The target was a peptidoglycan amidohydrolase family protein from Streptococcus suis, and the sequence used may represent a single domain of it. Its binding site combined loop residues, including a stretch bearing an exposed aromatic ring and basic side chains, with parts of neighbouring strands and helices.

Target sequence: MTINLETSIRWMSDRVGKVSYSMDYRNGPNSYDCSSAVYYALMAGGAISAGWAVNTEYMHDWLIRNGYVLIAENKPFNAQRHDVFIWGKRGYSSGEGGHTGIFVDNVNIIHCNFKRNGITIDDYNKVSRSMYYYLYRPANQPSISNKSLDQLVKETLAGVHGNGDARKASLGNQYKPVMAVINGKATAAKKSIDELVQEVIA

The binder was a nanobody of 118 residues, numbered here sequentially along the chain rather than by an antibody convention.

Starting sequence: QVQLQESGGGLVQAGGSLRLSCAASGYTFSEYAMGWYRQAPGKEREFVAAIAWDGGAKYADSVKGRFTISRDNAKNTVYLQMNSLKPEDTAVYYCAALDAWSLIPLYWGQGTQVTVSS

Structure prediction before any mutation:
Amino acid sequence: MTINLETSIRWMSDRVGKVSYSMDYRNGPNSYDCSSAVYYALMAGGAISAGWAVNTEYMHDWLIRNGYVLIAENKPFNAQRHDVFIWGKRGYSSGEGGHTGIFVDNVNIIHCNFKRNGITIDDYNKVSRSMYYYLYRPANQPSISNKSLDQLVKETLAGVHGNGDARKASLGNQYKPVMAVINGKATAAKKSIDELVQEVIA
Amino acid sequence: QVQLQESGGGLVQAGGSLRLSCAASGYTFSEYAMGWYRQAPGKEREFVAAIAWDGGAKYADSVKGRFTISRDNAKNTVYLQMNSLKPEDTAVYYCAALDAWSLIPLYWGQGTQVTVSS
């Protein structure tokens, strides 16, 4: 069973600026909370129903049932488009705590939140703080962080990552090293994924 | 360490008003949303209201129109003005410092009792 992950992102992006944040009215269509927005986005992509819009505590098992794998538990990670993050140590929330959203590239998340009252796109590193966290990745999806710098350059030249702002969004924190190679200014592949992981950690 | 101290609870007749205060210390107040939760005997703790740094507020439906949350950032204090009180509002009211993005309660006060008599 495979979720249509682009349909899930589209469900979220169609609602940017059009819904509000509400824990009480979390099942739409006019408002959601963080976990219900992710739930309904994945449901739009064909996820297996949990029977209710899960909270962050129950989202772990629901993601695993839907073919996600745990990539990181409170450890550094390289995010990819379609990764789902969960904040809040499992078993230590009263079922109410936590935050969650979907990576749209290796830097930016789309998420429903109180601070901006609805679904917004934000830089994960400007949103995150010292909280216990998890990263889940859909199985069998190609990941940008698994690709060498050389392969990303080839894809970019072939138009896979778009142009301008779309390219920046698609490549995330790999944008700078990829453009350096394309523009003839980069040292080769040894400035690869490992250096970018350290920047995400910081 | 974040410390939160509630005050202003007490006994009030139905239809009356109370103003709860919560003084916060030990952190940068601007980095948190602030909130109120309540817990009646034998019930789970429930969300009442939250307020962002910029004053944007959210309320539980059961209190909307009757309760008003506000914050005085210069005094590091959050308030809950409770009007048109009902016996159903009887509970221990807890102040909380919340993650501004997720409303995860990160720190709790000790609570203040509100009792609404008929």
């Amino acid at each position: 069973m495979t979720i249509n992950l682009e349909t899930s992102i589209r469900w979220m992006s169609d609602r940017v600026g059009k819904v509000s944040y509400s824990m009480d009215y979390r099942n739409g269509p006019n408002s959601y909370d963080c976990s219900s927005a992710v739930y309904y986005a994945l449901m739009a992509g064909g996820a297996i129903s949990a029977g209710w819009a899960v909270n962050t505590e129950y989202m772990h098992d629901w993601l695993i049932r839907n073919g996600y794998v745990l990539i990181a538990e409170n450890k550094p990670f390289n995010a990819q488009r379609h990764d789902v993050f969960i904040w809040g140590k499992r078993g230590y929330s009263s079922g109410e705590g936590g935050h969650t959203g979907i990576f749209v590239d290796n830097v930016n998340i789309i998420h429903c939140n109180f601070k901006r009252n609805g679904i917004t796109i934000d830089d994960y590193n400007k949103v995150s703080r010292s909280m216990y966290y998890y990263l889940y990745r859909p199985a069998n999806q190609p990941s940008i962080s698994n690709k060498s710098l050389d392969q990303l350059v080839k894809e970019t030249l072939a138009g896979v990552h778009g142009n301008g702002d779309a390219r920046k969004a698609s490549l995330g924190n790999q944008y700078k090293p990829v453009m350096a190679v394309i523009n003839g200014k980069a040292t080769a592949a040894k400035k690869s994924i490992d250096e970018l992981v350290q920047e995400v950690i910081a | 360490q974040v410390q939160l101290q509630e005050s202003g609870g007490g006994l009030v007749q139905a239809g009356g008003s109370l103003r709860l205060s919560c003084a916060a210390s030990g952190y940068t107040f601007s980095e948190y949303a602030m909130g109120w939760y309540r817990q009646a005997p034998g019930k789970e703790r429930e969300f009442v209201a939250a307020i962002a740094w910029d004053g944007g507020a959210k309320y539980a439906d059961s209190v909307k129109g009757r309760f008003t949350i506000s914050r005085d950032n210069a005094k590091n204090t959050v308030y809950l003005q409770m009007n048109s009180l009902k016996p159903e509002d009887t509970a221990v009211y807890y102040c909380a410092a919340l993650d501004a993005w997720s409303l995860i309660p990160l720190y709790w006060g000790q609570g203040t009792q509100v009792t609404v008599s008929s």

All structures and binding effects described here were computed, not measured.

In the starting model, the nanobody's CDR3 supplied most of the interface. Its Trp101 lay among target His111, Asn113, Lys115, Arg116, Asp122 and Val127, while the backbones of Ala100 and Trp101 hydrogen-bonded to those of target Lys115 and Phe114, respectively. Binder Ala52, Lys58 and Leu103 rested against Phe114. Each variant was compared with the parent sequence, meaning the best design at that point.

## Aspartate at position 102

Mutating Ser102 to Asp in CDR3 was predicted to impair binding. The serine had rested against target His99, whereas the variant could not be placed reliably on the target. A carboxylate is costly to strip of water, which may have made it unsuitable here.

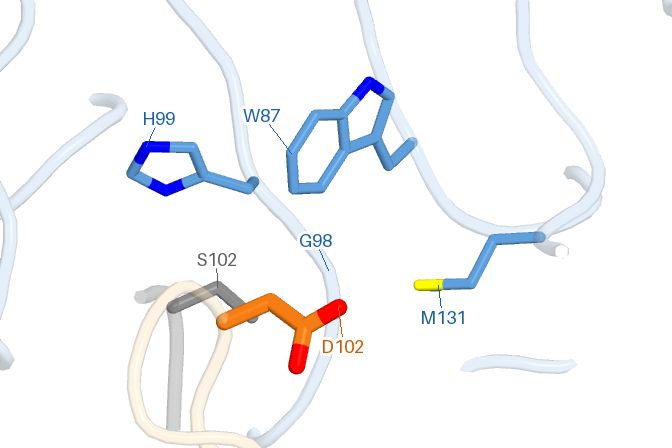
Ser102 to Asp is shown near target Trp87, Gly98, His99 and Met131, with the old side chain in gray, the new one in orange and target residues in blue. The close-ups each come from a single predicted structure, whose polar contacts are dashed; the discussion ignores those that don't recur across predictions.

## Asparagine at position 102

With Ser102 to Asn, predicted affinity was essentially unchanged, and the parent was kept. The asparagine retained the contact with target His99 and also reached Trp87 and Gly98, while binder Asp99 packed against target Arg129. Because asparagine resembles aspartate in size, the preceding loss probably arose from charge rather than bulk.

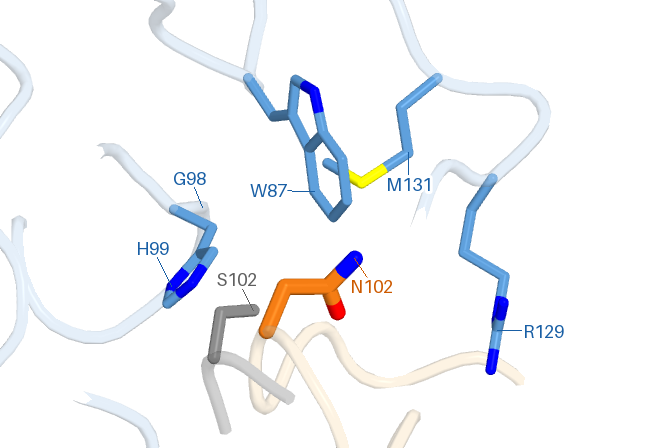
Ser102 to Asn is shown with target Trp87, Gly98, His99, Arg129 and Met131.

## Positions 33 and 52

The variant combining Ala33 to Leu in CDR1 with Ala52 to Phe in CDR2 ranked level with the parent and was not adopted. Leu33 packed against target Phe114, which the alanine had only grazed, and Phe52 maintained the existing contact with that ring. Binder Ser30 also gained a backbone hydrogen bond to target Lys115. The surroundings of Phe114 apparently accommodated more hydrophobic bulk without rewarding it.

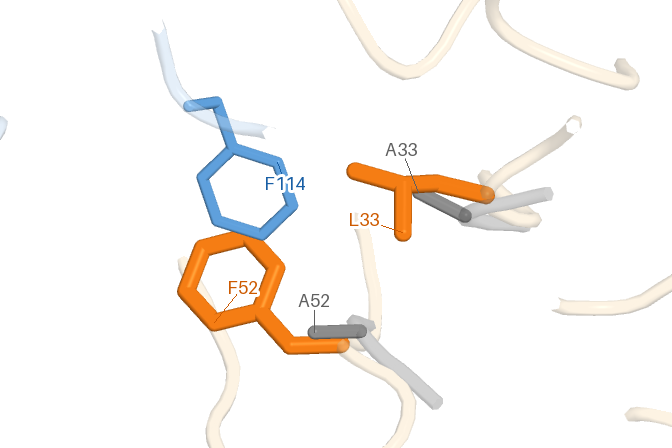
Ala33 to Leu and Ala52 to Phe are shown beside target Phe114, with the earlier binder superimposed on the new pose.

## Position 32

Changing Tyr32 to Leu in CDR1 left the modelled interface about as favourable as before, so the parent stood. The tyrosine had made only marginal contact with target Arg129, and the leucine had no persistent partner, suggesting that the ring contributed little. Elsewhere, binder Lys58 gained a hydrogen bond to the backbone of target Tyr21.

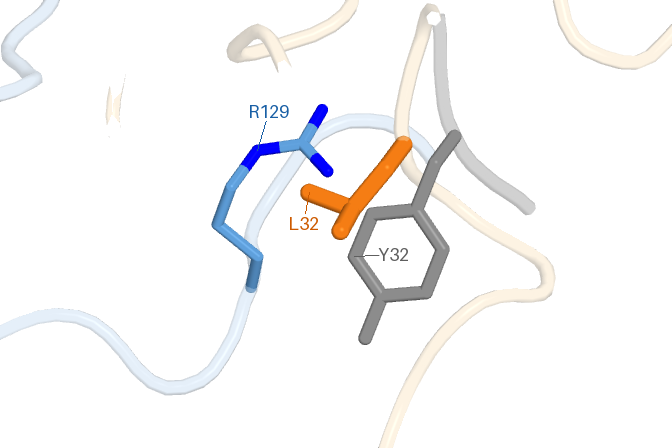
Tyr32 to Leu is shown with target Arg129.

## Position 99

Predicted affinity fell when Asp99 in CDR3 was mutated to Ser. The aspartate had formed a salt bridge with target Arg129 and lain against Met131, and without it no dependable binding arrangement emerged. Serine is shorter and uncharged, so the loss could reflect missing charge complementarity, poorer packing or altered loop shape.

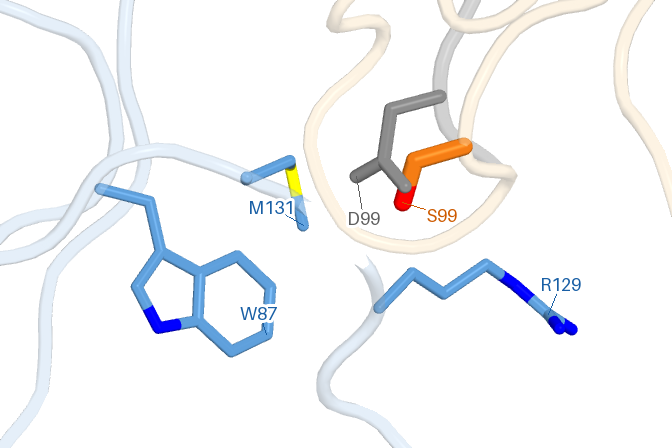
Asp99 to Ser is shown with target Trp87, Arg129 and Met131.

## Positions 99 and 100

Asp99 to Ala together with Ala100 to Glu ranked worse. In the parent, these residues provided the salt bridge to target Arg129 and the backbone hydrogen bond to Lys115, but the variant's position on the target was uncertain. Moving the negative charge one residue along evidently did not preserve the interface, although the mutations' separate effects were unresolved.

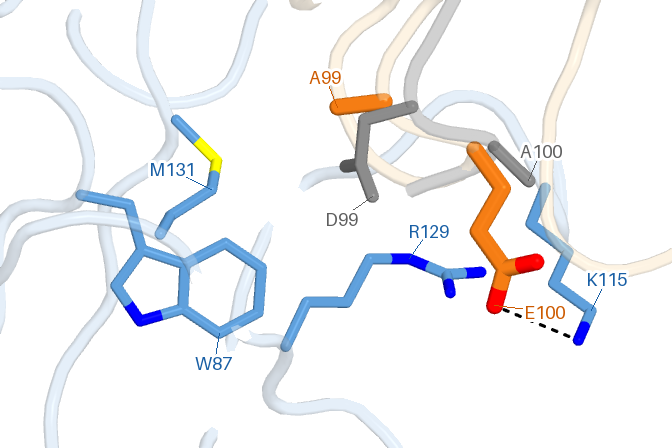
Asp99 to Ala and Ala100 to Glu are shown with target Trp87, Lys115, Arg129 and Met131.

## Positions 99 and 103

The modelled interface deteriorated when Asp99 to Ser was paired with Leu103 to Tyr. The leucine had packed against target Phe114, and no reliable model showed whether the larger, more polar tyrosine could do likewise. Since Ser99 was already unfavourable alone, the result indicated only that Tyr103 did not rescue it.

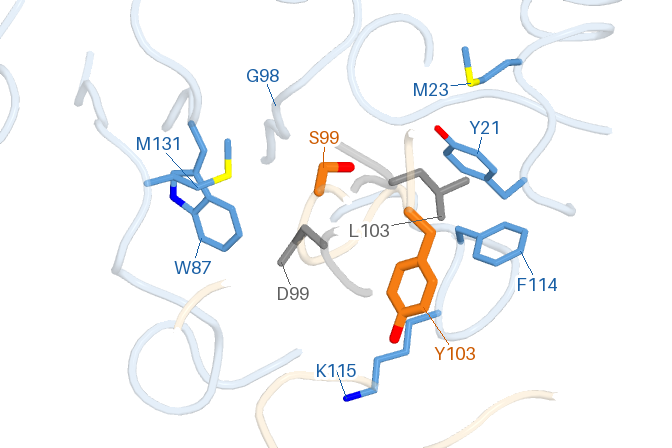
Asp99 to Ser and Leu103 to Tyr are shown with target Tyr21, Met23, Trp87, Gly98, Phe114, Lys115 and Met131.

## Positions 32 and 59

Tyr32 to Phe, combined with Tyr59 to Lys in CDR2, had no appreciable effect on predicted affinity, and neither was carried forward from this variant. Phe32 made no lasting target contact, while Lys59, like the tyrosine, only brushed target Asp24 and formed no salt bridge. Binder Ala52 lost its contact with target Phe114. Both mutated positions appeared peripheral.

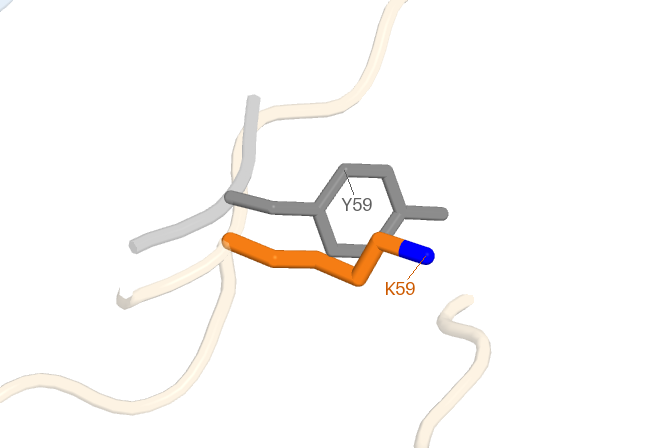
Tyr59 to Lys is shown alone, as no target residue lay near enough to be drawn.

## Positions 32 and 106

Introducing Tyr32 to Gln and, in CDR3, Leu106 to Asp decreased predicted affinity. The variant lacked a well-defined binding mode. Tyr32 had scarcely reached target Arg129, whereas Leu106 had packed against Met131. Placing a charge beside this nonpolar methionine was the likelier cause, given the earlier tolerance at position 32, but neither mutation was tested alone.

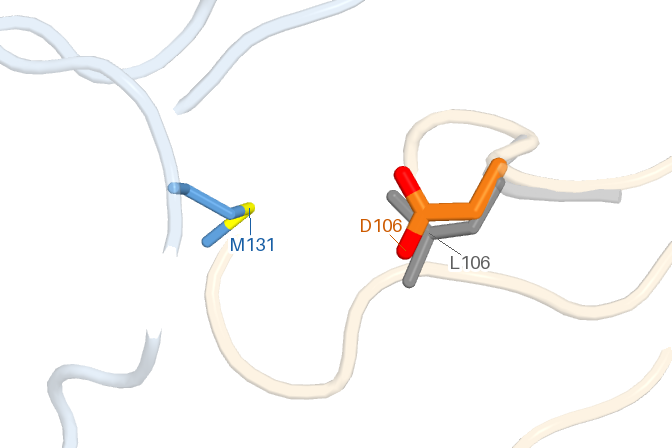
Leu106 to Asp is shown beside target Met131, with the variant superimposed on the earlier design's pose.

## Positions 101 and 102

A variant carrying Trp101 to Tyr and Ser102 to Gly ranked about the same, leaving the parent in place. The tyrosine preserved packing against target His111, Asn113, Lys115 and Val127 and the backbone hydrogen bond to Phe114, but no longer reached Arg116 or Asp122. Gly102 only skimmed target Gly98 and His99. A smaller aromatic ring therefore seemed adequate in this context. Binder Asp99 also lost its salt bridge to target Arg129, suggesting that this bridge alone did not explain the aspartate's value.

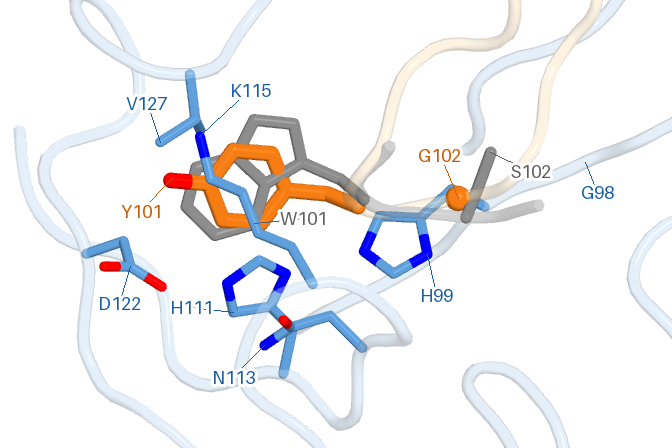
Trp101 to Tyr and Ser102 to Gly are shown with target Gly98, His99, His111, Asn113, Lys115, Asp122 and Val127.

## Positions 99 and 101

Asp99 to Asn with Trp101 to Leu was predicted to impair binding. No trustworthy complex was obtained. The pair removed both the charge facing target Arg129 and the broad ring lying against His111, Asn113 and their neighbours. Either loss could have been responsible, so a requirement for an aromatic residue at position 101 remained unproven.

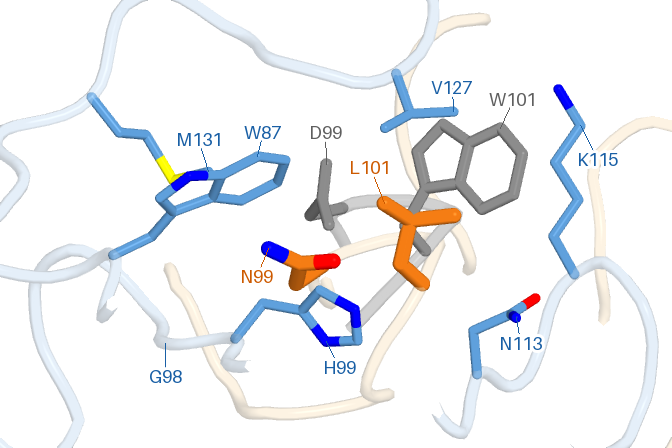
Asp99 to Asn and Trp101 to Leu are shown with target Trp87, Gly98, His99, Asn113, Lys115, Val127 and Met131.

## Position 56

On mutation of Gly56 to Arg in CDR2, predicted affinity rose, and this variant became the parent sequence. The glycine had made only glancing contact with target Phe114. The arginine hydrogen-bonded to the backbone of Phe114 and Lys115 and packed against Asn117, while binder Asp99 added packing against target Arg129. Arginine's long reach and hydrogen-bond donors probably suited the exposed backbone carbonyls, despite the positive charge of this target loop.

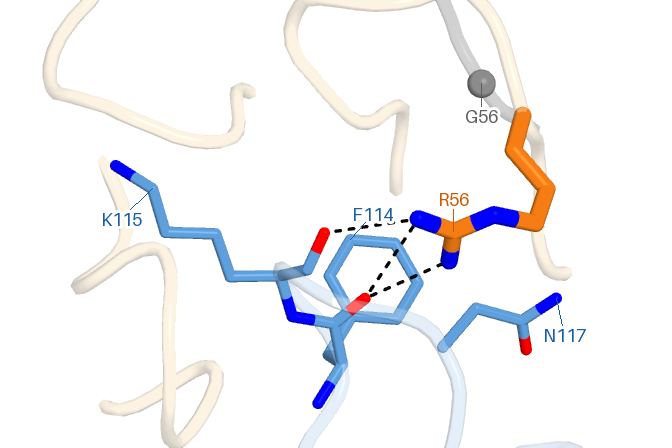
Gly56 to Arg is shown with target Phe114, Lys115 and Asn117.

## Positions 32 and 58

Adding Tyr32 to Phe and, in CDR2, Lys58 to Gln improved the modelled interface greatly, and both were carried forward alongside Arg56. In the Arg56 parent, Lys58 had packed against target Met23. The glutamine hydrogen-bonded to the backbone of target Tyr21 and Met23 and packed against both Met23 and Phe114. Binder framework residue Phe47 also came against Met23, whereas Phe32 had no stable target contact.

A neutral amide can both donate and accept hydrogen bonds, and is easier than lysine to bury beside nonpolar groups. The contacts thus pointed to Gln58 as the source of the gain, although no variant isolated it.

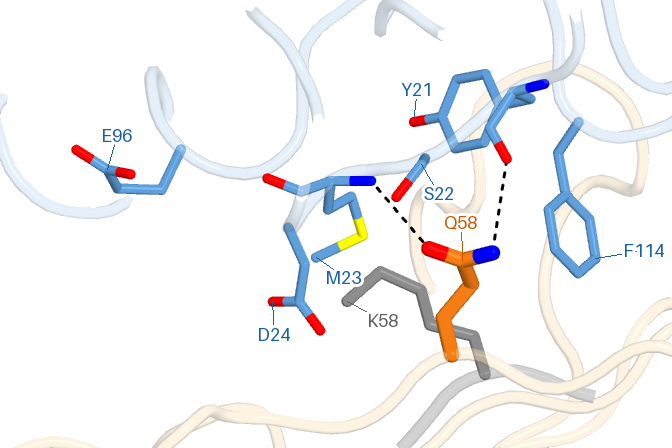
Lys58 to Gln is shown with target Tyr21, Ser22, Met23, Asp24, Glu96 and Phe114.

## Positions 58 and 102

Gln58 to Trp combined with Ser102 to Lys ranked far worse, and both were discarded. The complex could no longer be modelled with confidence. Tryptophan replaced the amide that had bonded to target Tyr21 and Met23 with a bulky ring, while lysine introduced length and charge where serine had fitted against Trp87 and His99. Either could plausibly have disrupted the fit.

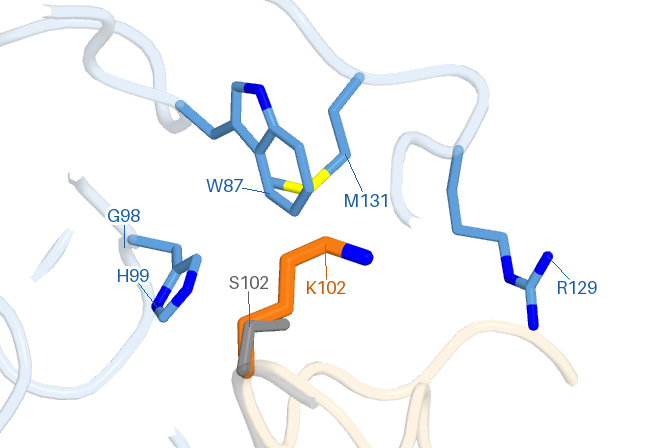
Ser102 to Lys is shown with target Trp87, Gly98, His99, Arg129 and Met131.

## Positions 56 and 99

Predicted affinity fell sharply with Arg56 to Phe and Asp99 to Lys, so the parent was retained. No convincing bound orientation was found. A phenylalanine side chain could not reproduce the arginine's hydrogen bonds to target Phe114 and Lys115, and lysine would put a like charge near Arg129. Both changes may have contributed.

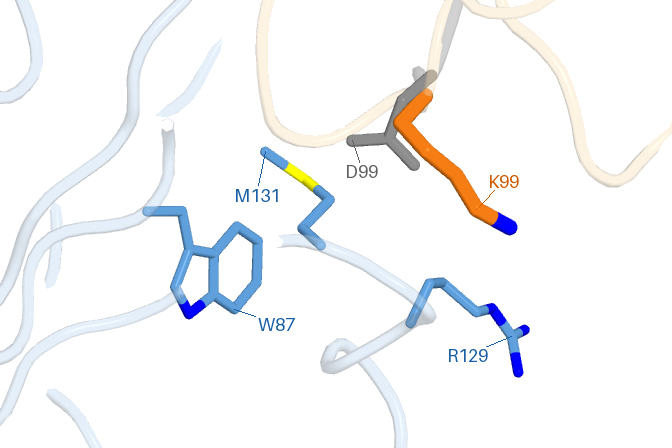
Asp99 to Lys is shown with target Trp87, Arg129 and Met131.

## The resulting design

The best design carried Tyr32 to Phe, Gly56 to Arg and Lys58 to Gln, with CDR3 unchanged.

Final sequence: QVQLQESGGGLVQAGGSLRLSCAASGYTFSEFAMGWYRQAPGKEREFVAAIAWDGRAQYADSVKGRFTISRDNAKNTVYLQMNSLKPEDTAVYYCAALDAWSLIPLYWGQGTQVTVSS

It ranked far better than the starting nanobody, although its interface was predicted with only moderate confidence. In the framework, binder Lys64 formed a salt bridge with target Asp24, while binder Asp61 remained close to that same negative charge.

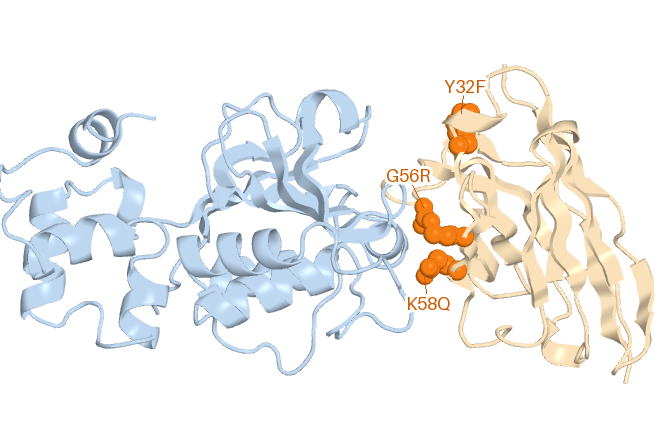
The final complex is shown with the target in pale blue, the binder in pale orange and side chains differing from the start as orange spheres.

## What the predictions favoured

The predictions favoured a CDR3 with aspartate at position 99, facing target Arg129 and Met131, and an aromatic residue at 101, against His111, Asn113, Lys115 and Val127. Position 102 suited small or modestly sized neutral residues. Binder Leu103 and Ile104 provided hydrophobic packing around target Met23, Phe114, Trp87 and Met131, although their necessity was not established. In CDR2, the preferred side chains hydrogen-bonded to the target backbone: arginine at 56 for Phe114 and Lys115, and probably glutamine at 58 for Tyr21 and Met23.

Extra hydrophobic bulk at binder positions 33 and 52 offered no predicted advantage, and position 32 seemed permissive. The changes to avoid were replacing Asp99 and placing an acidic residue at 102. On the weaker evidence of paired mutations, the predictions also argued against lysine at 102, aspartate at 106, leucine at 101 and aromatic replacements for Arg56 or Gln58.